# Nanobody changes against a VapC family toxin

The target, a bacterial type II toxin-antitoxin system toxin of the VapC family: MIVLDTNVVSELMHAEPDVHVVSWLDAQQASTLCITAVTAAELFYGVERMASGKRRMRIASAIADMLEFDFADRVLPFDVSSSLEYGRIVGQREQLGHRIGMADAMIAATALSTGASLFATRNTKDFTDTDLRLVNPWISA

The starting nanobody binder: EVQLVESGGGLVQAGESLRLSCAASGSISDLRSIGWYRQPPGKQREGVAAIVIRGDIEYAESVKGRFAISKANAKNTVYLQMNSLRPEDTAVYYCKVEIFLRSYWGQGTQVTVSS

Backbone model:
């Protein structure tokens, strides 16, 4: 099971997504790819920030379709198990002087609590010391 | 990258049947959609049949009752059974897969129906 950070998923919605990201995603078995409910929330928030128009409507529809069809049963909730991992992650990172944002900590905690074997993100530095195995699809062939 | 290879096209007479196959390089069990499009001579590519969300099947009105789509997940293959073929069904038939906002197309297979 591989958990995708918000920036990986949002890259797919660009007019010309990065070829390394697309190639990396296509090499994975689709059934192993998951996102978190926090990522879903971030994607919908991003739409609300866009200027009104046809592009905004198209992106909103694409997000809704992707969540319903591509990630049907693979949008992972933030629950009690993830809450325990959240406290550990934030506490450990603060002790090391490496503050982590709430959304990032919730995403990482959800990935850990569900037993993710890999966490994909553009910003691997933001997730150091979380016990996650990290990959950056922008620089992985 | 998902690769798709169509086969089973050919020349047939009106009223006959053909079965098209599309072999995928990876698993087809968790795709958003997989299906068939066709491009008749001198016309735009049009949808023919698709397996979509939760296994729901969609057909173009012109082929309902004559064509049947199915898939074999264990073989990573989708099929199009084409019965009661008509000259108007003459086209290059393309397999298409959609996943994670990406579309992948096969190279196409020619179907020619003579009267």
């Amino acid at each position: 099971m591989i958990v995708l950070d918000t920036n990986v998923v949002s890259e797919l919605m660009h007019a010309e997504p990065d070829v390394h990201v697309v190639s990396w995603l296509d090499a994975q078995q689709a059934s192993t790819l998951c996102i978190t409910a926090v990522t879903a929330a971030e994607l919908f928030y991003g739409v609300e920030r866009m200027a009104s128009g046809k592009r905004r409507m198209r992106i909103a529809s694409a997000i809704a379709d992707m969540l319903e069809f591509d990630f049907a049963d693979r949008v992972l909730p933030f629950d009690v198990s993830s809450s325990l991992e959240y406290g550990r992650i934030v506490g450990q990172r603060e002790q090391l002087g490496h503050r982590i944002g709430m959304a990032d900590a919730m995403i990482a905690a959800t990935a850990l609590s569900t037993g993710a074997s890999l966490f994909a993100t553009r910003n691997t530095k933001d997730f150091t010391d979380t016990d996650l195995r990290l990959v950056n699809p922008w620089i992985s062939a | 990258e998902v690769q798709l290879v169509e086969s089973g096209g050919g020349l047939v007479q009106a009223g006959e049947s053909l079965r098209l196959s599309c072999a995928a390089s990876g698993s087809i069990s968790d795709l958003r959609s997989i299906g068939w499009y066709r491009q008749p001579p001198g016309k735009q590519r049009e949808g023919v049949a698709a397996i979509v969300i939760r296994g729901d099947i969609e057909y173009a009105e012109s082929v309902k009752g004559r064509f049947a789509i199915s898939k074999a997940n264990a073989k990573n293959t989708v099929y199009l059974q084409m019965n009661s073929l008509r000259p108007e069904d003459t086209a290059v038939y393309y397999c298409k897969v959609e996943i994670f906002l990406r579309s992948y197309w096969g190279q196409g297979t020619q179907v020619t129906v003579s009267s």

The site is mostly helical. It combines a hydrophobic patch (target Leu12, Met13, Val22, Leu25, Leu33, Met66, Phe69 and Phe71) with acidic residues (target Asp26, Asp65, Glu68 and Asp70). The binder approaches with CDR1 (Asp30, Arg32), CDR2 (Ile53) and CDR3 (Phe100, Leu101, Arg102, Tyr104), numbered sequentially along the chain.

All structures and binding changes here are computational predictions, not observations. Each round changes the best design so far and is compared with it.

Round 1. Q: Does I99M/F100Y/L101V/R102F improve predicted binding? A: No, it is a regression. The variant cannot be placed reliably on the target. The changes disturb the CDR3 stretch that covers target Val22, Leu33, Met66 and Phe71, but no single one can be blamed.

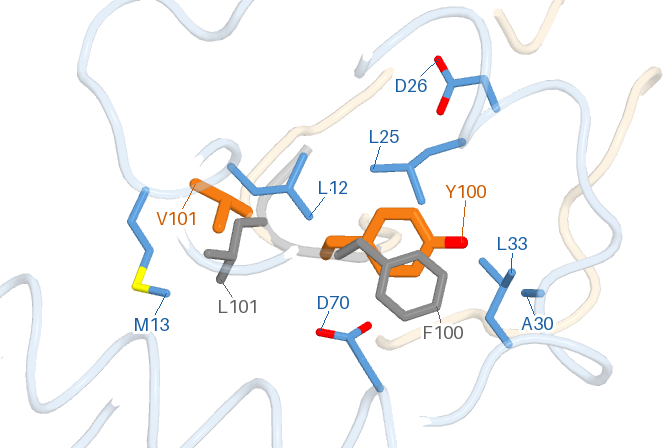
F100Y/L101V laid onto the earlier pose near target Leu12, Leu33 and Asp70, with old side chains gray, new ones orange and target residues blue. Here and below, any dashes link polar atoms that lie close in one sampled model; the discussion ignores those that don't recur across predictions.

Round 2. Q: Is R102M predicted to bind more tightly? A: No, more weakly. Binder Arg102 lies against target Val22, and with methionine the pose becomes uncertain. That greasy contact does not explain the loss; arginine's charge may suit this acidic site.

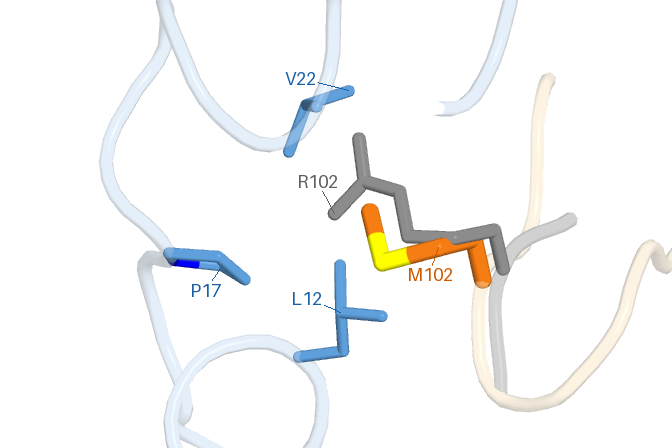
R102M near target Leu12, Pro17 and Val22.

Round 3. Q: Is predicted binding diminished by V52D? A: Yes, it is diminished. Binder Val52, in CDR2, has no lasting contact with the target, and the variant has no dependable pose, so contacts leave the cause open.

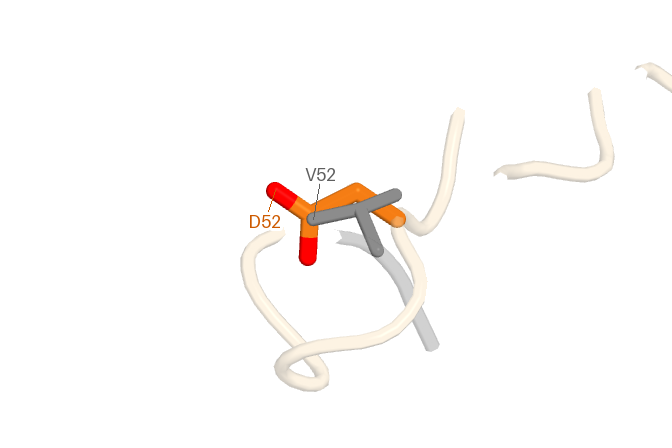
V52D, with no target residue close enough to draw.

Round 4. Q: After F100N, is the binder expected to attach better? A: No, less well. Binder Phe100 nestles among target Ala30, Leu33, Asp70 and Phe71, and its backbone hydrogen-bonds to Asp70. Small, polar asparagine probably cannot fill this largely hydrophobic pocket, and no clear pose emerges.

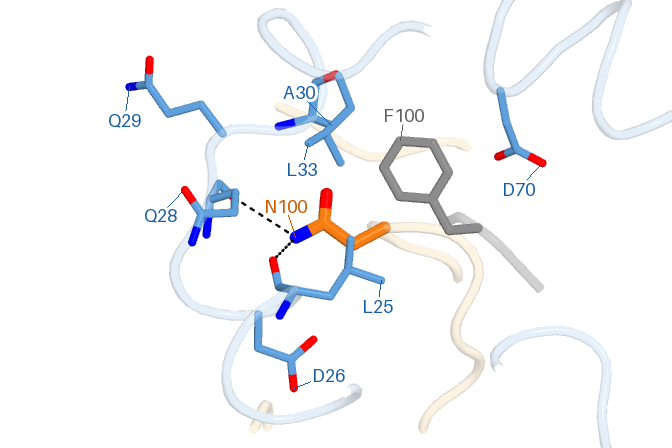
F100N near target Ala30, Leu33 and Asp70.

Round 5. Q: Is it true that D30W/R32T/L101F/Y104A binds more poorly in the model? A: Yes. The changes remove binder Arg32's salt bridge to target Asp65 and binder Tyr104's hydrogen bond to target Asp26. The variant's placement is uncertain, and the individual effects cannot be separated.

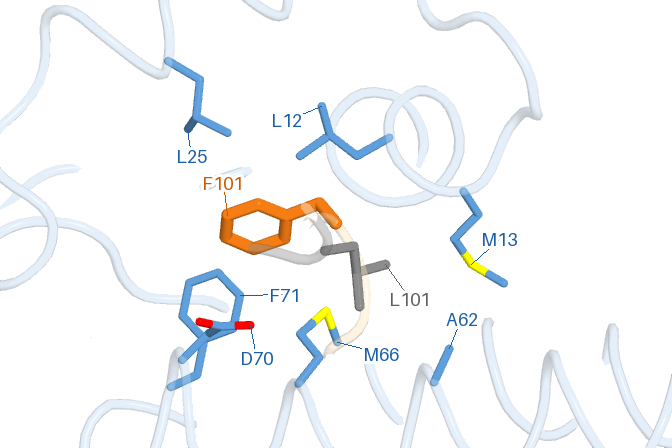
L101F near target Leu12, Met13, Ala62 and Met66.

Round 6. Q: How does D30N alter predicted recognition of the target? A: Recognition worsens. Binder Asp30 rests against target Ser31. Asparagine keeps the shape but drops the charge, and the pose becomes unreliable. Charge may matter, although no salt bridge is seen here.

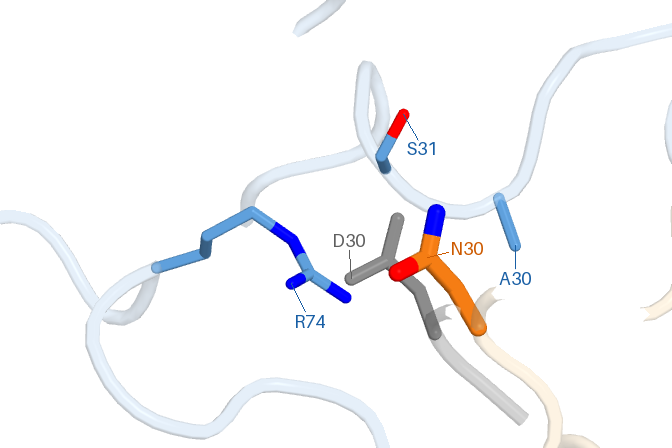
D30N near target Ala30, Ser31 and Arg74.

Round 7. Q: Does R32T represent a predicted improvement? A: No, a regression. Binder Arg32 pairs with target Asp65 and lies along Phe69 and Asp70. Threonine has neither the reach nor the charge, which plausibly explains why the variant finds no settled position.

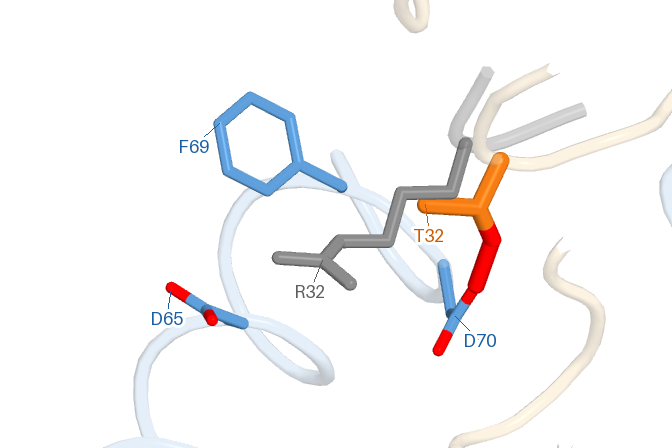
R32T near target Asp65, Phe69 and Asp70.

Round 8. Q: Does S27A bind more tightly in the model? A: No, binding is essentially unchanged. Binder Ser27, in CDR1, only grazes target Gln29, and alanine makes no lasting contact, so little seems at stake. The starting design remains the best design so far.

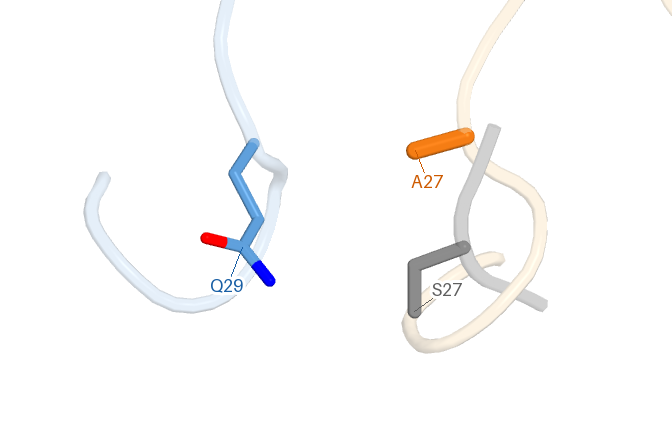
S27A beside target Gln29.

Round 9. Q: Is predicted binding diminished by I28L/I53N/R54K/L101F? A: No, it is enhanced, and all four changes are kept. Binder Phe101 retains leucine's contacts with target Ala62 and Met66 and also reaches Leu12 and Met13. Binder Asn53 stays against target Phe69, which binder Lys54 now brushes, while binder Leu28 remains out of contact. Wider hydrophobic coverage by the ring is a plausible cause, but it is not isolated, and L101F also appears in round 5's unsuccessful set.

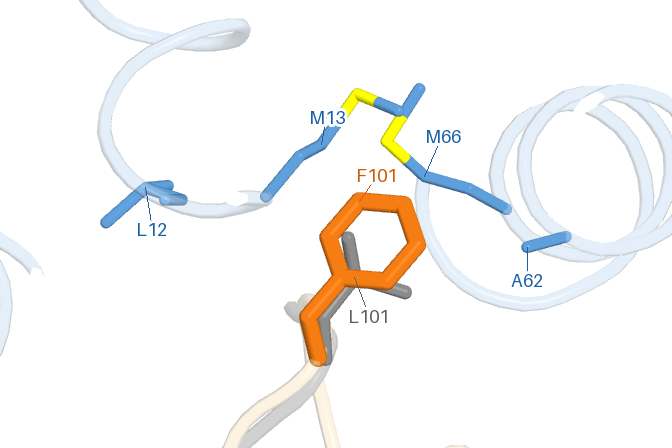
L101F near target Leu12, Met13, Ala62 and Met66.

Round 10. Q: After L31F, is the binder predicted to attach better? A: Yes, and the change is kept. Neither side chain at this CDR1 position holds a contact with the target, but binder Ile99 now settles against target Asp70. The benefit may be indirect, through the arrangement of the loops.

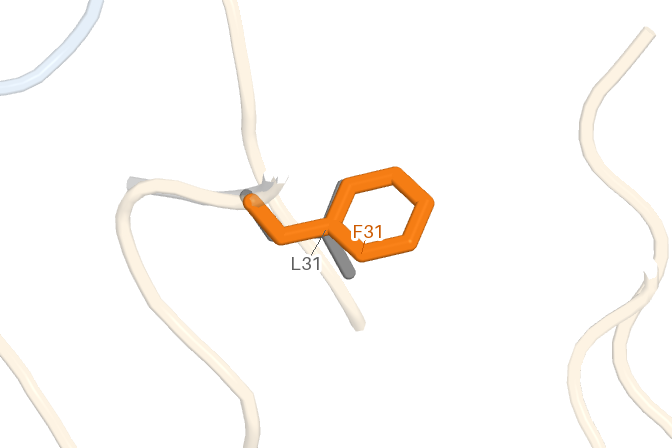
L31F, with no target residue within drawing range.

Round 11. Q: A colleague thinks F100Y will bind more poorly; does the model agree? A: Yes. Binder Tyr100 keeps the ring's contacts and even adds hydrogen bonds to target Arg74 and the backbone of Ala30. These may not repay the cost of taking a hydroxyl out of water and fitting it into the pocket.

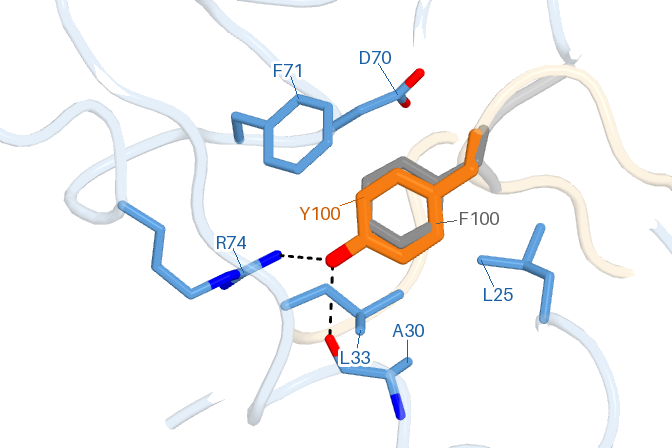
F100Y near target Ala30, Leu33, Phe71 and Arg74.

Round 12. Q: How does I99R alter modelled recognition? A: Recognition improves, and the change is kept. Binder Ile99 leans on target Ala30 and Asp70, whereas arginine hydrogen-bonds to the backbone of target Leu25 and Gln28. Its long side chain and hydrogen-bond donors appear to suit the carbonyls where that helix ends. Binder Asp30 also gains a hydrogen bond to the backbone of target Ala30, and binder Phe101 firms up against target Leu12.

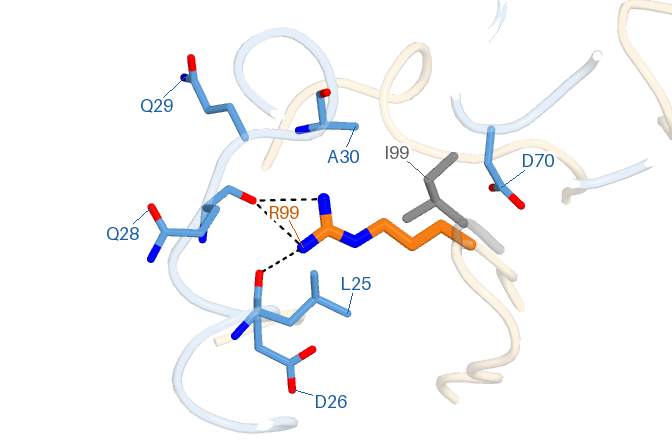
I99R near target Leu25, Gln28, Ala30 and Asp70.

Round 13. Q: Does F100W improve predicted binding? A: No, it is a large regression. Binder Trp100 reaches target Leu12 but loses Leu25, which phenylalanine now touches. Binder Arg99 gives up its hydrogen bonds to the target backbone for a salt bridge with target Asp26. The larger ring probably displaces its neighbour.

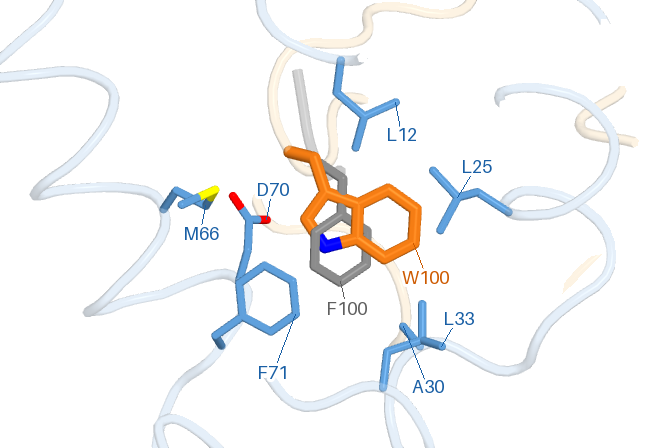
F100W near target Leu12, Leu25, Leu33 and Phe71.

Round 14. Q: Is D30F/N53W/F100N/R102W predicted to bind more tightly? A: No, far more weakly, with no trustworthy pose. Bulky rings replace binder residues facing target Ala30, Phe69 and Val22, while the pocket loses binder Phe100. F100N is unfavorable alone in round 4, but its share here is unknown.

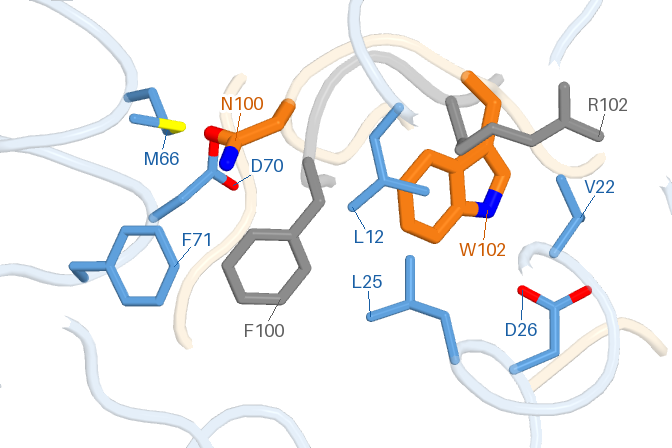
F100N/R102W laid onto the earlier pose near target Val22, Leu25 and Phe71.

Round 15. Q: Is predicted binding diminished by V52D on the present design? A: No, it is enhanced, and the change is kept. Unlike valine, binder Asp52 touches target Phe69. Binder Asn53 switches from leaning on Phe69 to hydrogen-bonding its backbone, and binder Lys54 forms a salt bridge with target Glu68. The reversal from round 3 suggests that aspartate depends on the intervening changes, perhaps its new CDR2 neighbours.

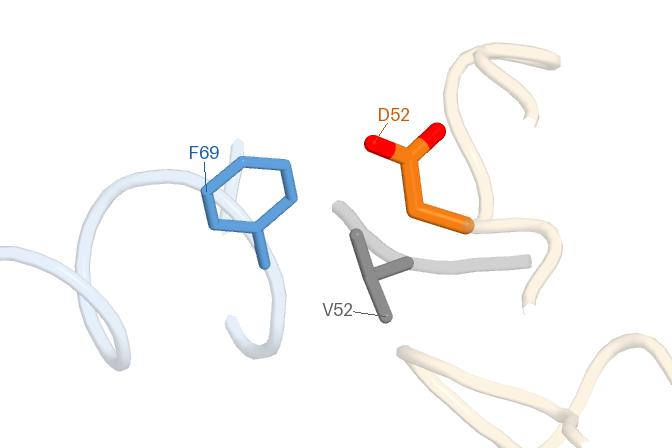
V52D beside target Phe69.

Round 16. Q: After D30S/K54N/F100H/F101P, is the binder expected to attach better? A: No, far less well, and its position is unresolved. The changes remove the charge that pairs with target Glu68 and replace both CDR3 phenylalanines; proline may also distort that loop. Any of these could contribute.

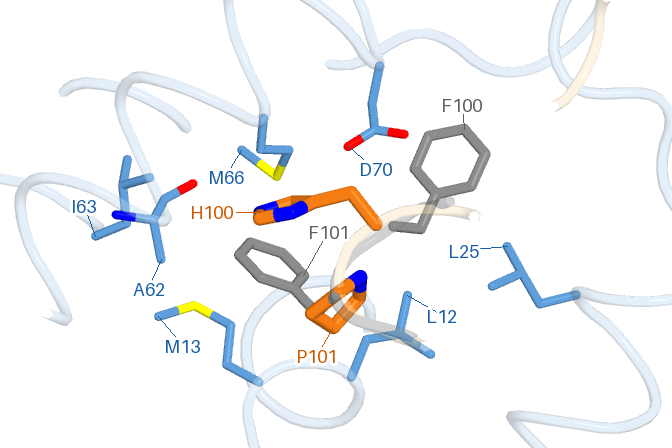
F100H/F101P laid onto the earlier pose near target Leu12, Leu25 and Met66.

Round 17. Q: Is it true that R32S/R99G/F100L/R102L binds more poorly in the model? A: Yes, far more poorly, with no reliable placement. The lost binder arginines include Arg32, now paired with target Asp65 and Asp70, and Arg99, which grips the target backbone. Less positive charge probably hurts, though the pocket residue changes too.

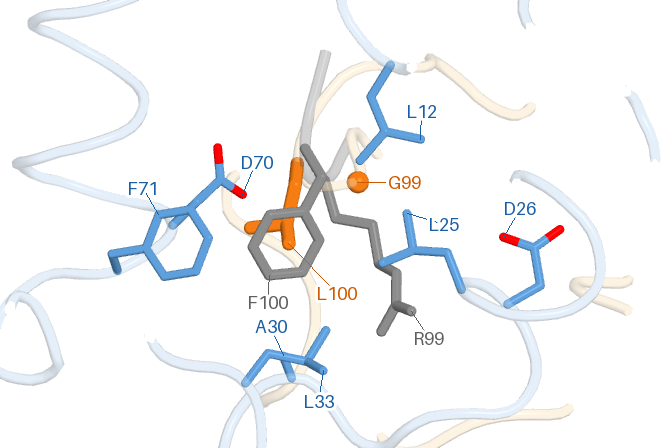
F100L/R99G laid onto the earlier pose near target Leu25, Asp26 and Asp70.

Round 18. Q: How does F100L alone alter predicted recognition? A: Recognition worsens. Binder Leu100 keeps target Asp70 and Phe71 and gains Leu12, but loses Leu25, Ala30 and Leu33. Binder Arg99 picks up a contact with target Ala30, yet leucine seems too small to fill the pocket.

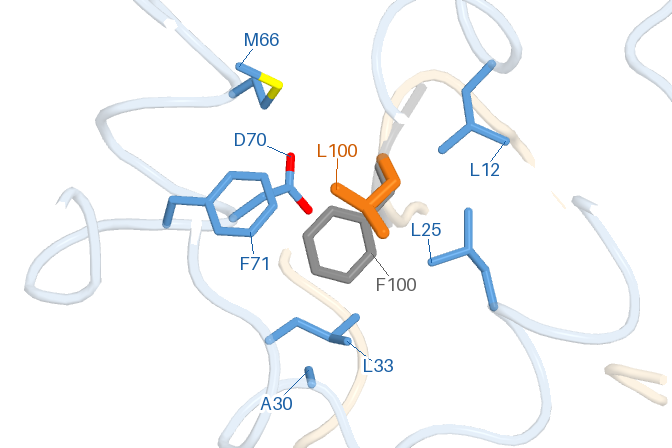
F100L near target Leu12, Leu25, Leu33 and Phe71.

The best design overall comes from round 15 and carries I28L/L31F/V52D/I53N/R54K/I99R/L101F. It is predicted to bind far better than the start, and its interface is modelled with confidence.

Its sequence: EVQLVESGGGLVQAGESLRLSCAASGSLSDFRSIGWYRQPPGKQREGVAAIDNKGDIEYAESVKGRFAISKANAKNTVYLQMNSLRPEDTAVYYCKVERFFRSYWGQGTQVTVSS

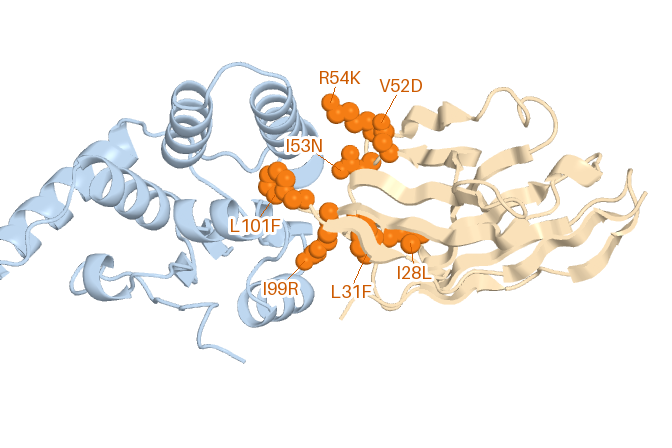
The final complex, with the target pale blue, the binder pale orange and side chains that differ from the start as orange spheres.

The predictions favor a hydrophobic CDR3 center surrounded by polar contacts. Binder position 100 wants phenylalanine, fitted among target Leu25, Ala30, Leu33 and Phe71; smaller, larger and more polar replacements all fare worse. Binder Phe101 covers target Leu12, Met13, Ala62 and Met66, although its benefit is never tested alone.

Around that center, the predictions favor binder Arg32 against target Asp65 and Asp70, Arg99 against the target backbone at Leu25 and Gln28, Asp30 beside target Ala30, and Arg102 beside target Val22. Binder Tyr104 keeps its hydrogen bond to target Asp26. In CDR2, Asp52 is favored in a design that has Asn53 and Lys54, together engaging target Glu68 and Phe69, and binder Phe31 seems to help indirectly. The changes to avoid are replacing binder Phe100, removing the interface arginines and neutralising binder Asp30.